# Changes to a minibinder against an elongation factor Tu-type domain

The target, from a Thermococcaceae elongation factor Tu-type domain-containing protein: MFKFFKRKGEDEKDVTGKPVGKVKVESILKVGFRDVIICEVLEGIVKVGYKVKKGKKVAGIVSMEREHKKIEFAIPGDRVGMMLEKNINAEKDDILEVYLV

The starting minibinder, 84 residues long: SLSPEEKIQKLLDIYKKIKNASDEELKKYGKEVKKLKIRQEDFKGVSPEEKEEGLALFGAVTMNNKNALKGLRQLKKELQKASQ

Co-folded model of the target and the binder:
């Protein structure tokens, strides 16, 4: 599903292109082998399949929850649990940019 | 007092106007979108295509807290390119 939104073009440029959203990390949970980042959407939009970047680390969003329900997208003011495909060492109060790919 | 359905319809009506809008019109549309107070729940029952369109506009407006015009200019450019 998340690969459905991938656009044609140079993948590395898309990862380093313009952000489409911004989130603030409130806490981090370990769920099995993956991190779940509890965060608030500050700007733009966030969708399952988009990528979150911290420094040089980039991870795709595998799934999101809001109020204990699976969601496909989030908008400013939403507080969500965001499961990432890999660890990016996110920390409380981090401001992270979100990218299409 | 707008219903969720009315909010989404207004959002989509604005989306249709972006491709041909002047900068002055884009500023006006940005203000109109913000006044709708869109929430996650307002998209319930909206078709996938209309949801994508509404979120593209809403994302463009909200990407720069104090200046929707920049995001809307980028959306306009993308919509013009896509129609080639």
């Amino acid at each position: 599903m998340f690969k459905f939104f991938k656009r044609k073009g140079e993948d590395e440029k898309d990862v380093t292109g313009k952000p489409v959203g911004k989130v603030k990390v409130e806490s981090i949970l370990k769920v099995g082998f993956r991190d779940v980042i509890i965060c608030e959407v500050l700007e733009g939009i966030v969708k399952v399949g988009y990528k979150v970047k911290k420094g040089k680390k980039v991870a795709g969003i595998v799934s999101m929850e809001r109020e204990h329900k699976k969601i496909e997208f989030a908008i400013p003011g939403d507080r969500v649990g965001m499961m990432l495909e890999k660890n990016i060492n996110a920390e409380k109060d981090d401001i992270l940019e979100v990218y299409l790919v | 007092s707008l219903s969720p359905e009315e909010k989404i319809q207004k959002l989509l009506d604005i989306y249709k106007k972006i491709k041909n809008a002047s900068d002055e019109e884009l500023k006006k549309y940005g203000k109109e979108v913000k006044k709708l107070k869109i929430r996650q729940e307002d998209f319930k029952g909206v078709s996938p295509e209309e949801k994508e369109e509404g979120l593209a506009l809403f994302g463009a407006v909200t990407m720069n807290n104090k200046n929707a015009l920049k995001g809307l200019r980028q959306l306009k450019k993308e919509l013009q390119k896509a129609s080639q």

The site consisted of target loops and neighbouring strands. Binder Q40, F43, K51 and L55 gathered around target F73, while binder E41 paired with target R66. Along the binder's third helix, F58 met target I75, and T62 met target G44 and P76. In the following loop, binder M63 lay against target V20, G21 and G44, and binder N65 against target E43.

All structures and shifts in binding described here were computed, and none was checked by experiment.

## 1. T62D and M63P

Binder T62 had hydrogen-bonded to the target G44 backbone and touched P76; binder M63 had covered target V20, G21 and G44. With T62D and M63P, predicted affinity fell sharply, and no reliable complex emerged. Burying a charge or distorting the backbone with proline could each have been responsible.

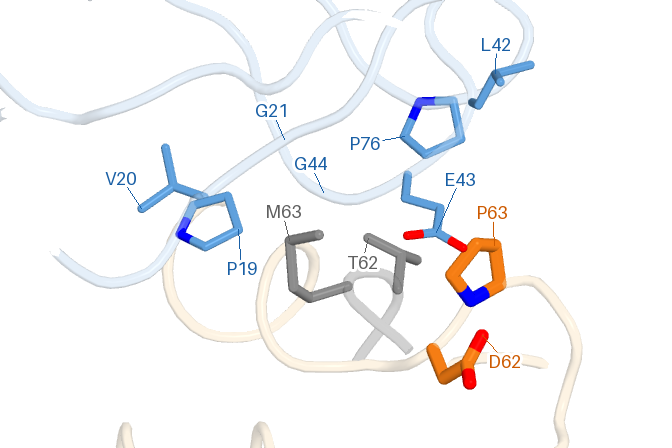
T62D and M63P overlaid on the earlier pose near target V20, G21, G44 and P76, with old side chains gray, new ones orange and target residues blue. These views use one predicted model apiece and draw its polar contacts as dashes; a bond that most other predictions lack is treated as absent in the text.

## 2. F58Y and N65Y

This candidate combined F58Y, at a contact with target I75, and N65Y, at a contact with target E43. The modelled interaction got stronger, and both changes were carried forward. Binder Y58 reached target P76 as well as I75, while binder Y65 only grazed target L42, E43 and P76. The broader ring contact at 58 may have helped, though this candidate could not separate the changes.

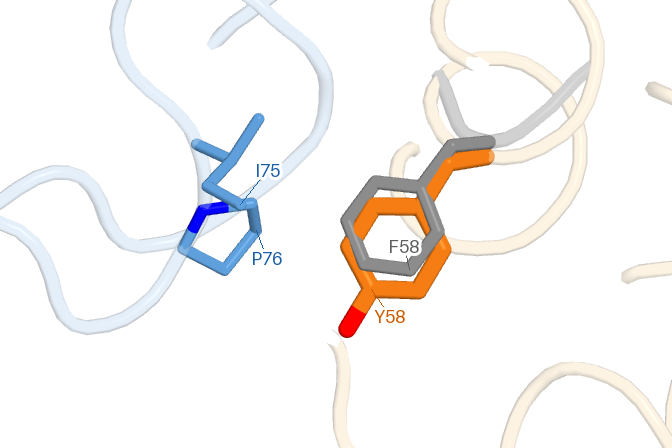
F58Y beside target I75 and P76.

## 3. K19P

K19P replaced a binder loop lysine that had no lasting contact with the target. Predicted binding was greatly reduced relative to the best design so far, and the binder could not be placed with confidence. The contacts offered no explanation; proline may have disturbed the binder's own fold.

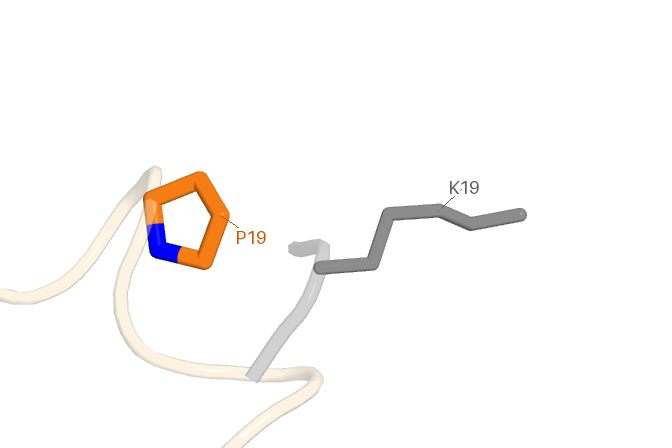
K19P overlaid on the earlier pose, with no target residue near enough to draw.

## 4. Q40A and L55R

Binder Q40 had touched target R66 and F73 and hydrogen-bonded to D78 and the F73 backbone. Binder L55 had also rested on target F73. Together, Q40A and L55R were predicted to diminish binding, and were dropped.

The binder sat differently, with A40 touching target L42 and bonding to it backbone to backbone. Binder R55 bonded to the target F73 backbone, formed a salt bridge with D78 and lay against F73, I75 and the like-charged R66. Arginine seemed to take over glutamine's partners without fully replacing it.

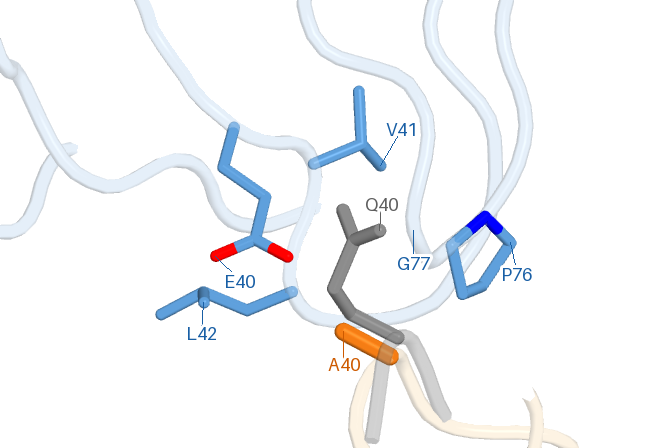
Q40A near target V41, L42 and P76, with the old binder overlaid on the new pose.

## 5. I38N

Binder I38, a loop residue that only brushed target I75, became asparagine. The modelled interaction got much weaker, with no dependable binding position. So light a contact hardly explained the loss. Isoleucine may instead have supported the loop carrying binder Q40 and F43.

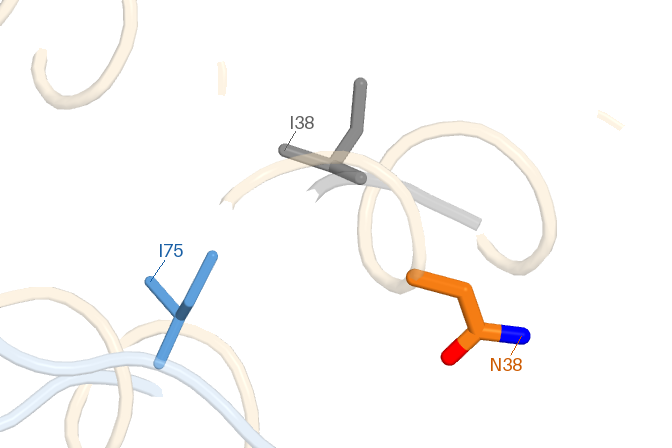
I38N overlaid on the earlier pose beside target I75.

## 6. G54L and Y58F

In helix 3, G54L added bulk at a position without steady target contact, and Y58F took the hydroxyl from the ring lying on target I75 and P76. Predicted affinity fell steeply, leaving no credible pose. Since the starting design had docked with F58, crowding by leucine was the likelier cause, although G54L was not isolated.

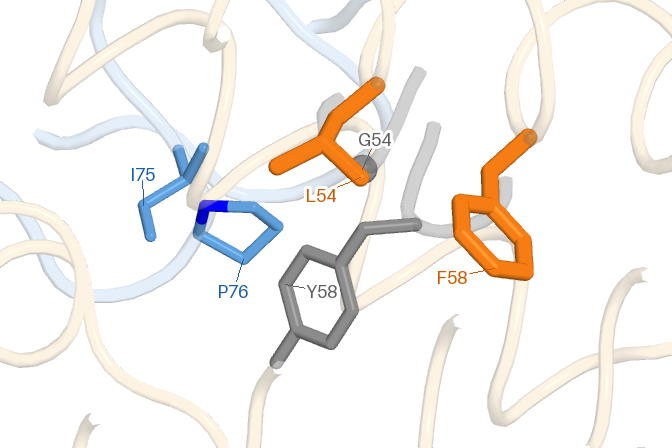
G54L and Y58F overlaid on the earlier pose near target I75 and P76.

## 7. T62D and M63P

T62D and M63P were next applied to the binder carrying Y58 and Y65. Its T62 still met target G44 and P76, and its M63 spanned target P19, V20, G21, E43 and G44. Predicted binding was severely reduced, and placement was again uncertain. Aspartate cannot donate a hydrogen bond as threonine does, and proline lacks a backbone NH; either might have unsettled the end of the helix.

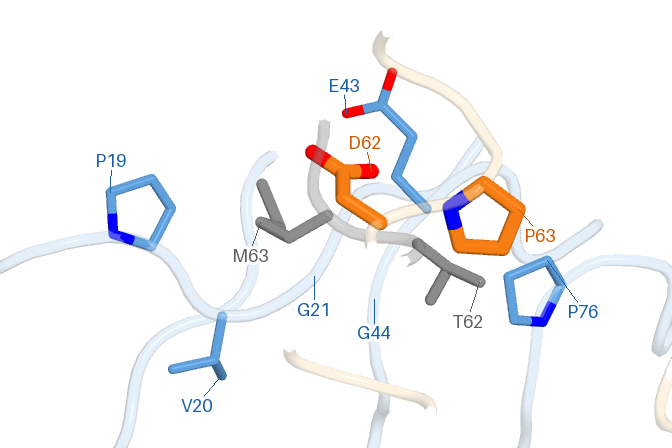
T62D and M63P overlaid on the earlier pose near target P19, V20, G21, E43, G44 and P76.

## 8. L55R

Here L55R alone replaced the binder leucine resting on target F73. The change was predicted to diminish binding greatly. In an altered pose, binder R55 touched target F73, bonded to its backbone and paired with D78, close to R66. Charge repulsion, or competition with binder Q40 for the same partners, probably outweighed the new bonds.

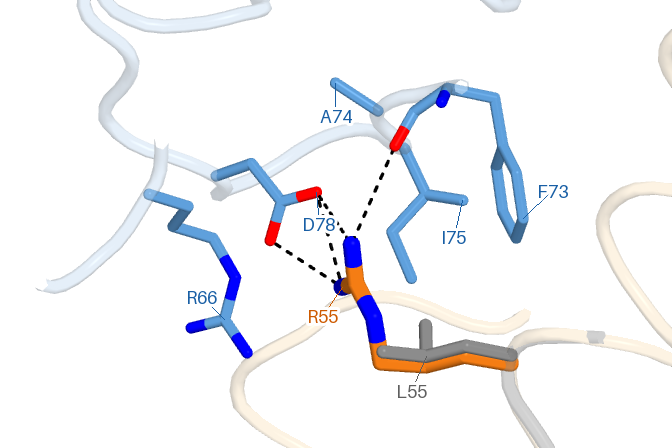
L55R near target R66, F73 and D78, with the old binder overlaid on the new pose.

## 9. Q40A

Q40A alone removed the binder amide that bonded to target D78 and the F73 backbone. Predicted affinity fell a long way, and no trustworthy pose remained, suggesting that glutamine anchored this loop. Q40A and L55R each cost more alone than they had together, perhaps because arginine could use the space glutamine vacated.

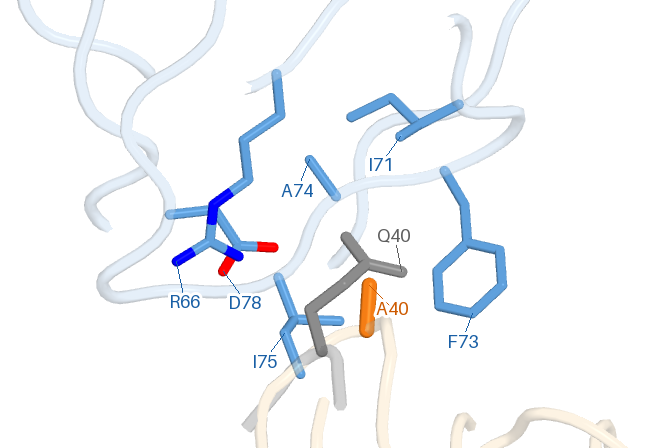
Q40A near target R66, F73 and D78.

## 10. Y65S

Binder Y65, in light contact with target L42, E43 and P76, was shortened to serine. The modelled interaction got weaker. Binder S65 only skimmed target E43, and binder M63 lost its contacts with target E43 and G44. Position 65 thus appeared to influence how the rest of its loop sat.

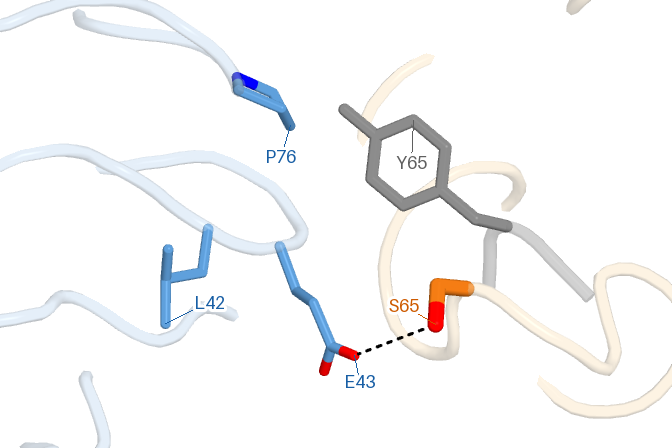
Y65S beside target L42, E43 and P76.

## 11. E41Q and Y65F

E41Q neutralized a binder glutamate that formed a salt bridge with target R66 near the like-charged E67. Y65F altered the ring grazing target L42, E43 and P76. Predicted binding was reduced.

Binder Q41 scarcely reached target R66, and binder F65 had no persistent contact, although binder N64 gained a backbone hydrogen bond to target E43. The lost salt bridge was a plausible cause, but either change could have contributed.

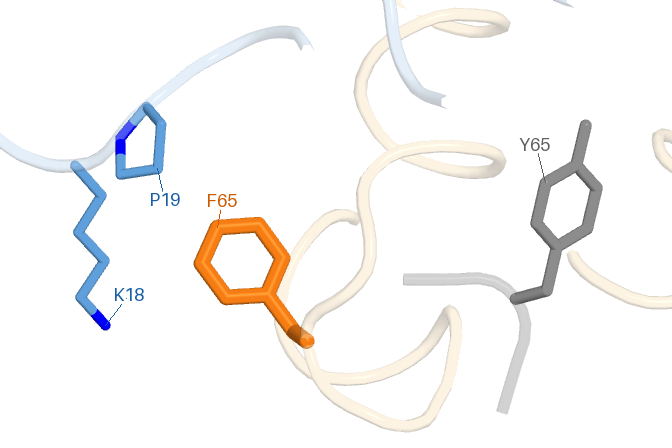
Y65F near target K18 and P19, with the old binder overlaid on the new pose.

## 12. L55A

L55A trimmed the binder leucine lying on target F73 to a methyl side chain. The modelled interaction became far weaker. Binder A55 still touched target F73, so contact alone was apparently insufficient. Leucine probably filled the space beside the ring more completely.

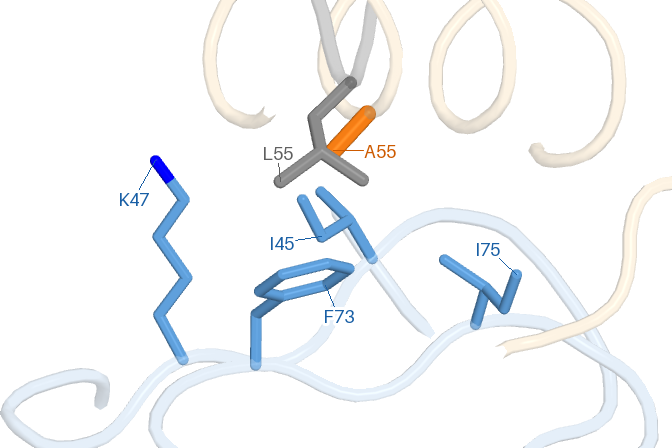
L55A among target I45, K47, F73 and I75.

## 13. Y58W

Y58W enlarged the binder ring that rested on target I75 and P76. Predicted affinity dropped sharply, and the complex had no well-defined arrangement. The fused rings of tryptophan may not have fitted a space that accepted phenylalanine and tyrosine.

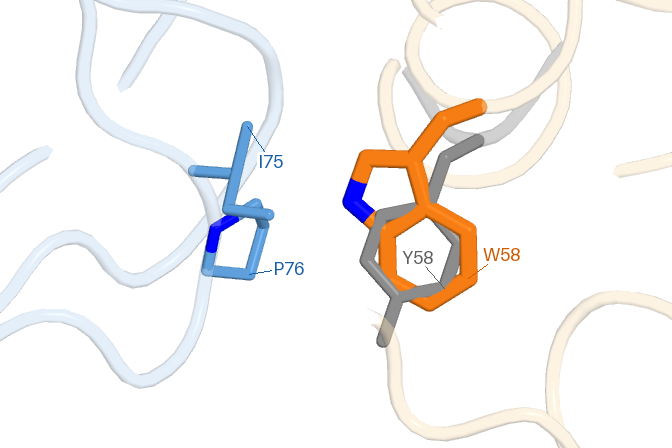
Y58W beside target I75 and P76.

## 14. M63N

Binder M63, spread across target P19, V20, G21, E43 and G44, became asparagine. Predicted binding was essentially unchanged, and the best design so far kept methionine. Binder N63 hydrogen-bonded to the backbone of target P19 and G21 while touching V20 and G44. Bonds to accessible backbone seemed to make up for the smaller nonpolar surface.

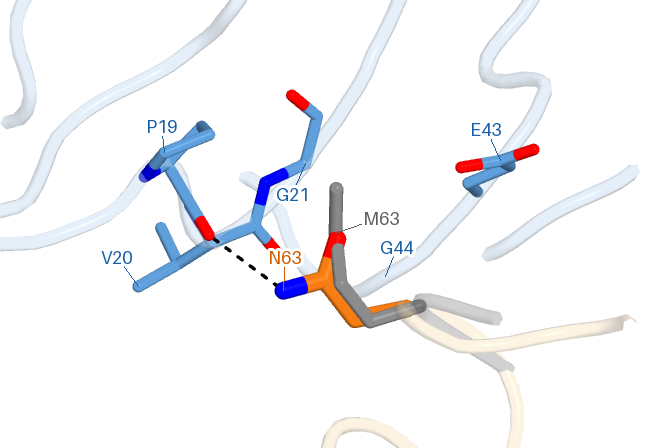
M63N among target P19, V20, G21, E43 and G44.

## 15. F43R

F43R put a flexible, charged side chain in place of a binder loop ring that leaned on target F73. Predicted binding was heavily reduced, with no convincing pose. Arginine can stack on aromatic rings, but here it probably could not reproduce phenylalanine's nonpolar fit.

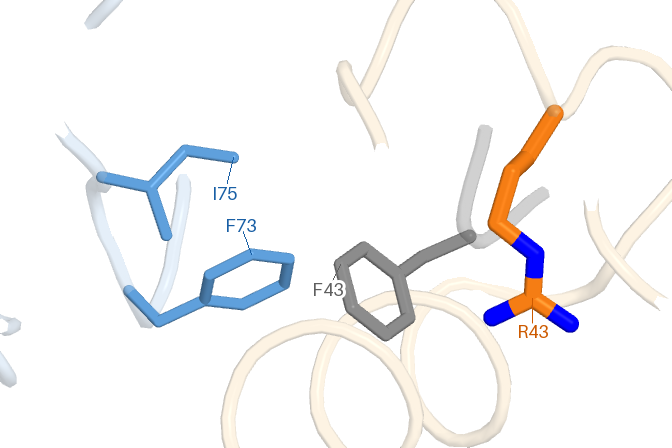
F43R overlaid on the earlier pose near target F73 and I75.

## 16. Y65N

Y65N restored the original binder asparagine where tyrosine had lightly touched target L42, E43 and P76. Predicted affinity rose, and this candidate became the best design so far.

Binder N64 and N65 gained backbone hydrogen bonds to target E43, while a salt bridge between binder E52 and target K47 disappeared. Asparagine may have favored a better loop shape than tyrosine or serine did. Smaller size alone could not explain the gain, given the result with serine.

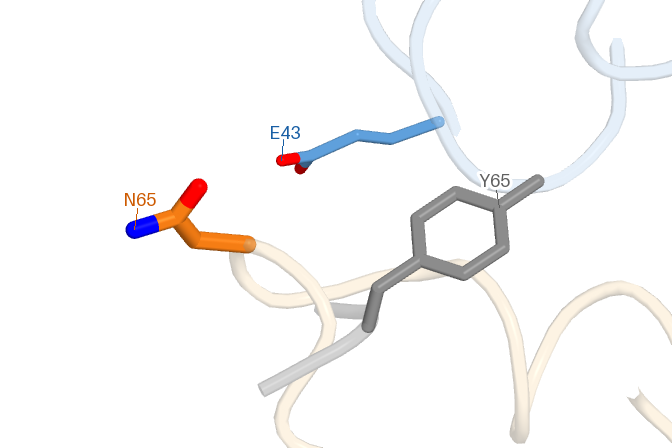
Y65N beside target E43, with the old binder overlaid on the new pose.

## 17. M63W

M63W placed a large, rigid ring where binder methionine had covered target P19, V20, G21, E43 and G44. The modelled interaction weakened greatly. Binder W63 touched target K18 and V20 and bonded to the P19 backbone, leaving G21, E43 and G44. Binder N64 and N65 lost their backbone bonds to target E43, though N65 gained a different hydrogen bond and packing there. The ring's bulk probably displaced the loop.

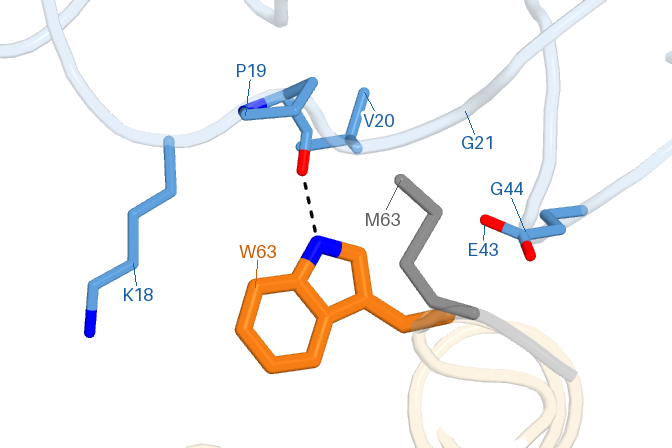
M63W near target K18, P19, V20, G21, E43 and G44.

## 18. L55W and N64K

Binder L55 had touched target I45 and F73, and binder N64 had made a backbone hydrogen bond to target E43. L55W with N64K was predicted to diminish binding severely, and no reliable pose was found. Crowding by tryptophan would fit the earlier sensitivity of position 55, but lysine's part remained unresolved.

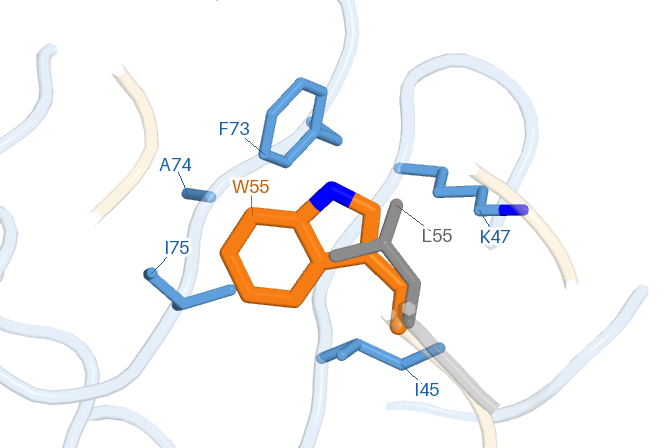
L55W overlaid on the earlier pose near target I45, K47, F73 and I75.

## The final design and what the predictions favor

The best design overall was candidate 16: SLSPEEKIQKLLDIYKKIKNASDEELKKYGKEVKKLKIRQEDFKGVSPEEKEEGLALYGAVTMNNKNALKGLRQLKKELQKASQ

It differed from the start only by F58Y, yet its predicted binding was greatly improved, and its interface was modelled with confidence. The contacts did not fully explain the gain: binder Y58 rested on target I75, as phenylalanine had, with no hydrogen bond to the target and without the P76 contact seen in candidate 2.

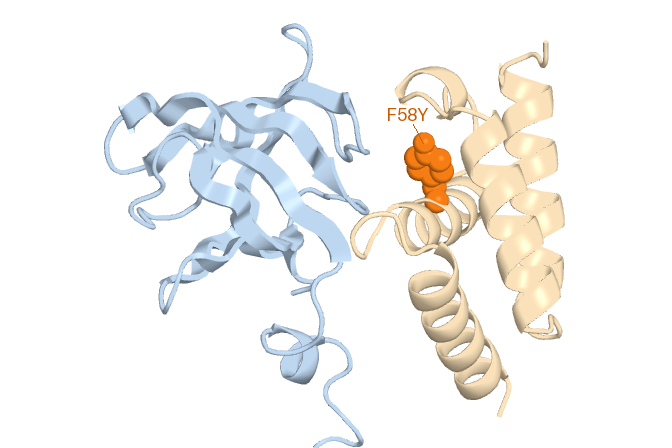
The final complex, with the target pale blue, the binder pale orange and the F58Y side chain as orange spheres.

For this target, the predictions favor closely fitted nonpolar side chains around its I45, F73 and I75: phenylalanine at binder position 43, leucine at 55 and tyrosine at 58, with binder K51 also against target F73. Beside this patch, they favor glutamine at binder position 40 to bond with target D78 and the F73 backbone. Binder E41 opposite target R66 and binder T62 at target G44 and P76 also look worth keeping, though both were changed only in pairs. In the binder loop after helix 3, methionine or asparagine suits position 63, and asparagine at 65 suits the approach to target E43.

The predictions disfavor tryptophan at binder positions 58 and 63, arginine at 43 and 55, and alanine at 40 and 55. They also argue against proline at 19 and asparagine at 38, positions that may support the binder's shape despite having little or no contact with the target.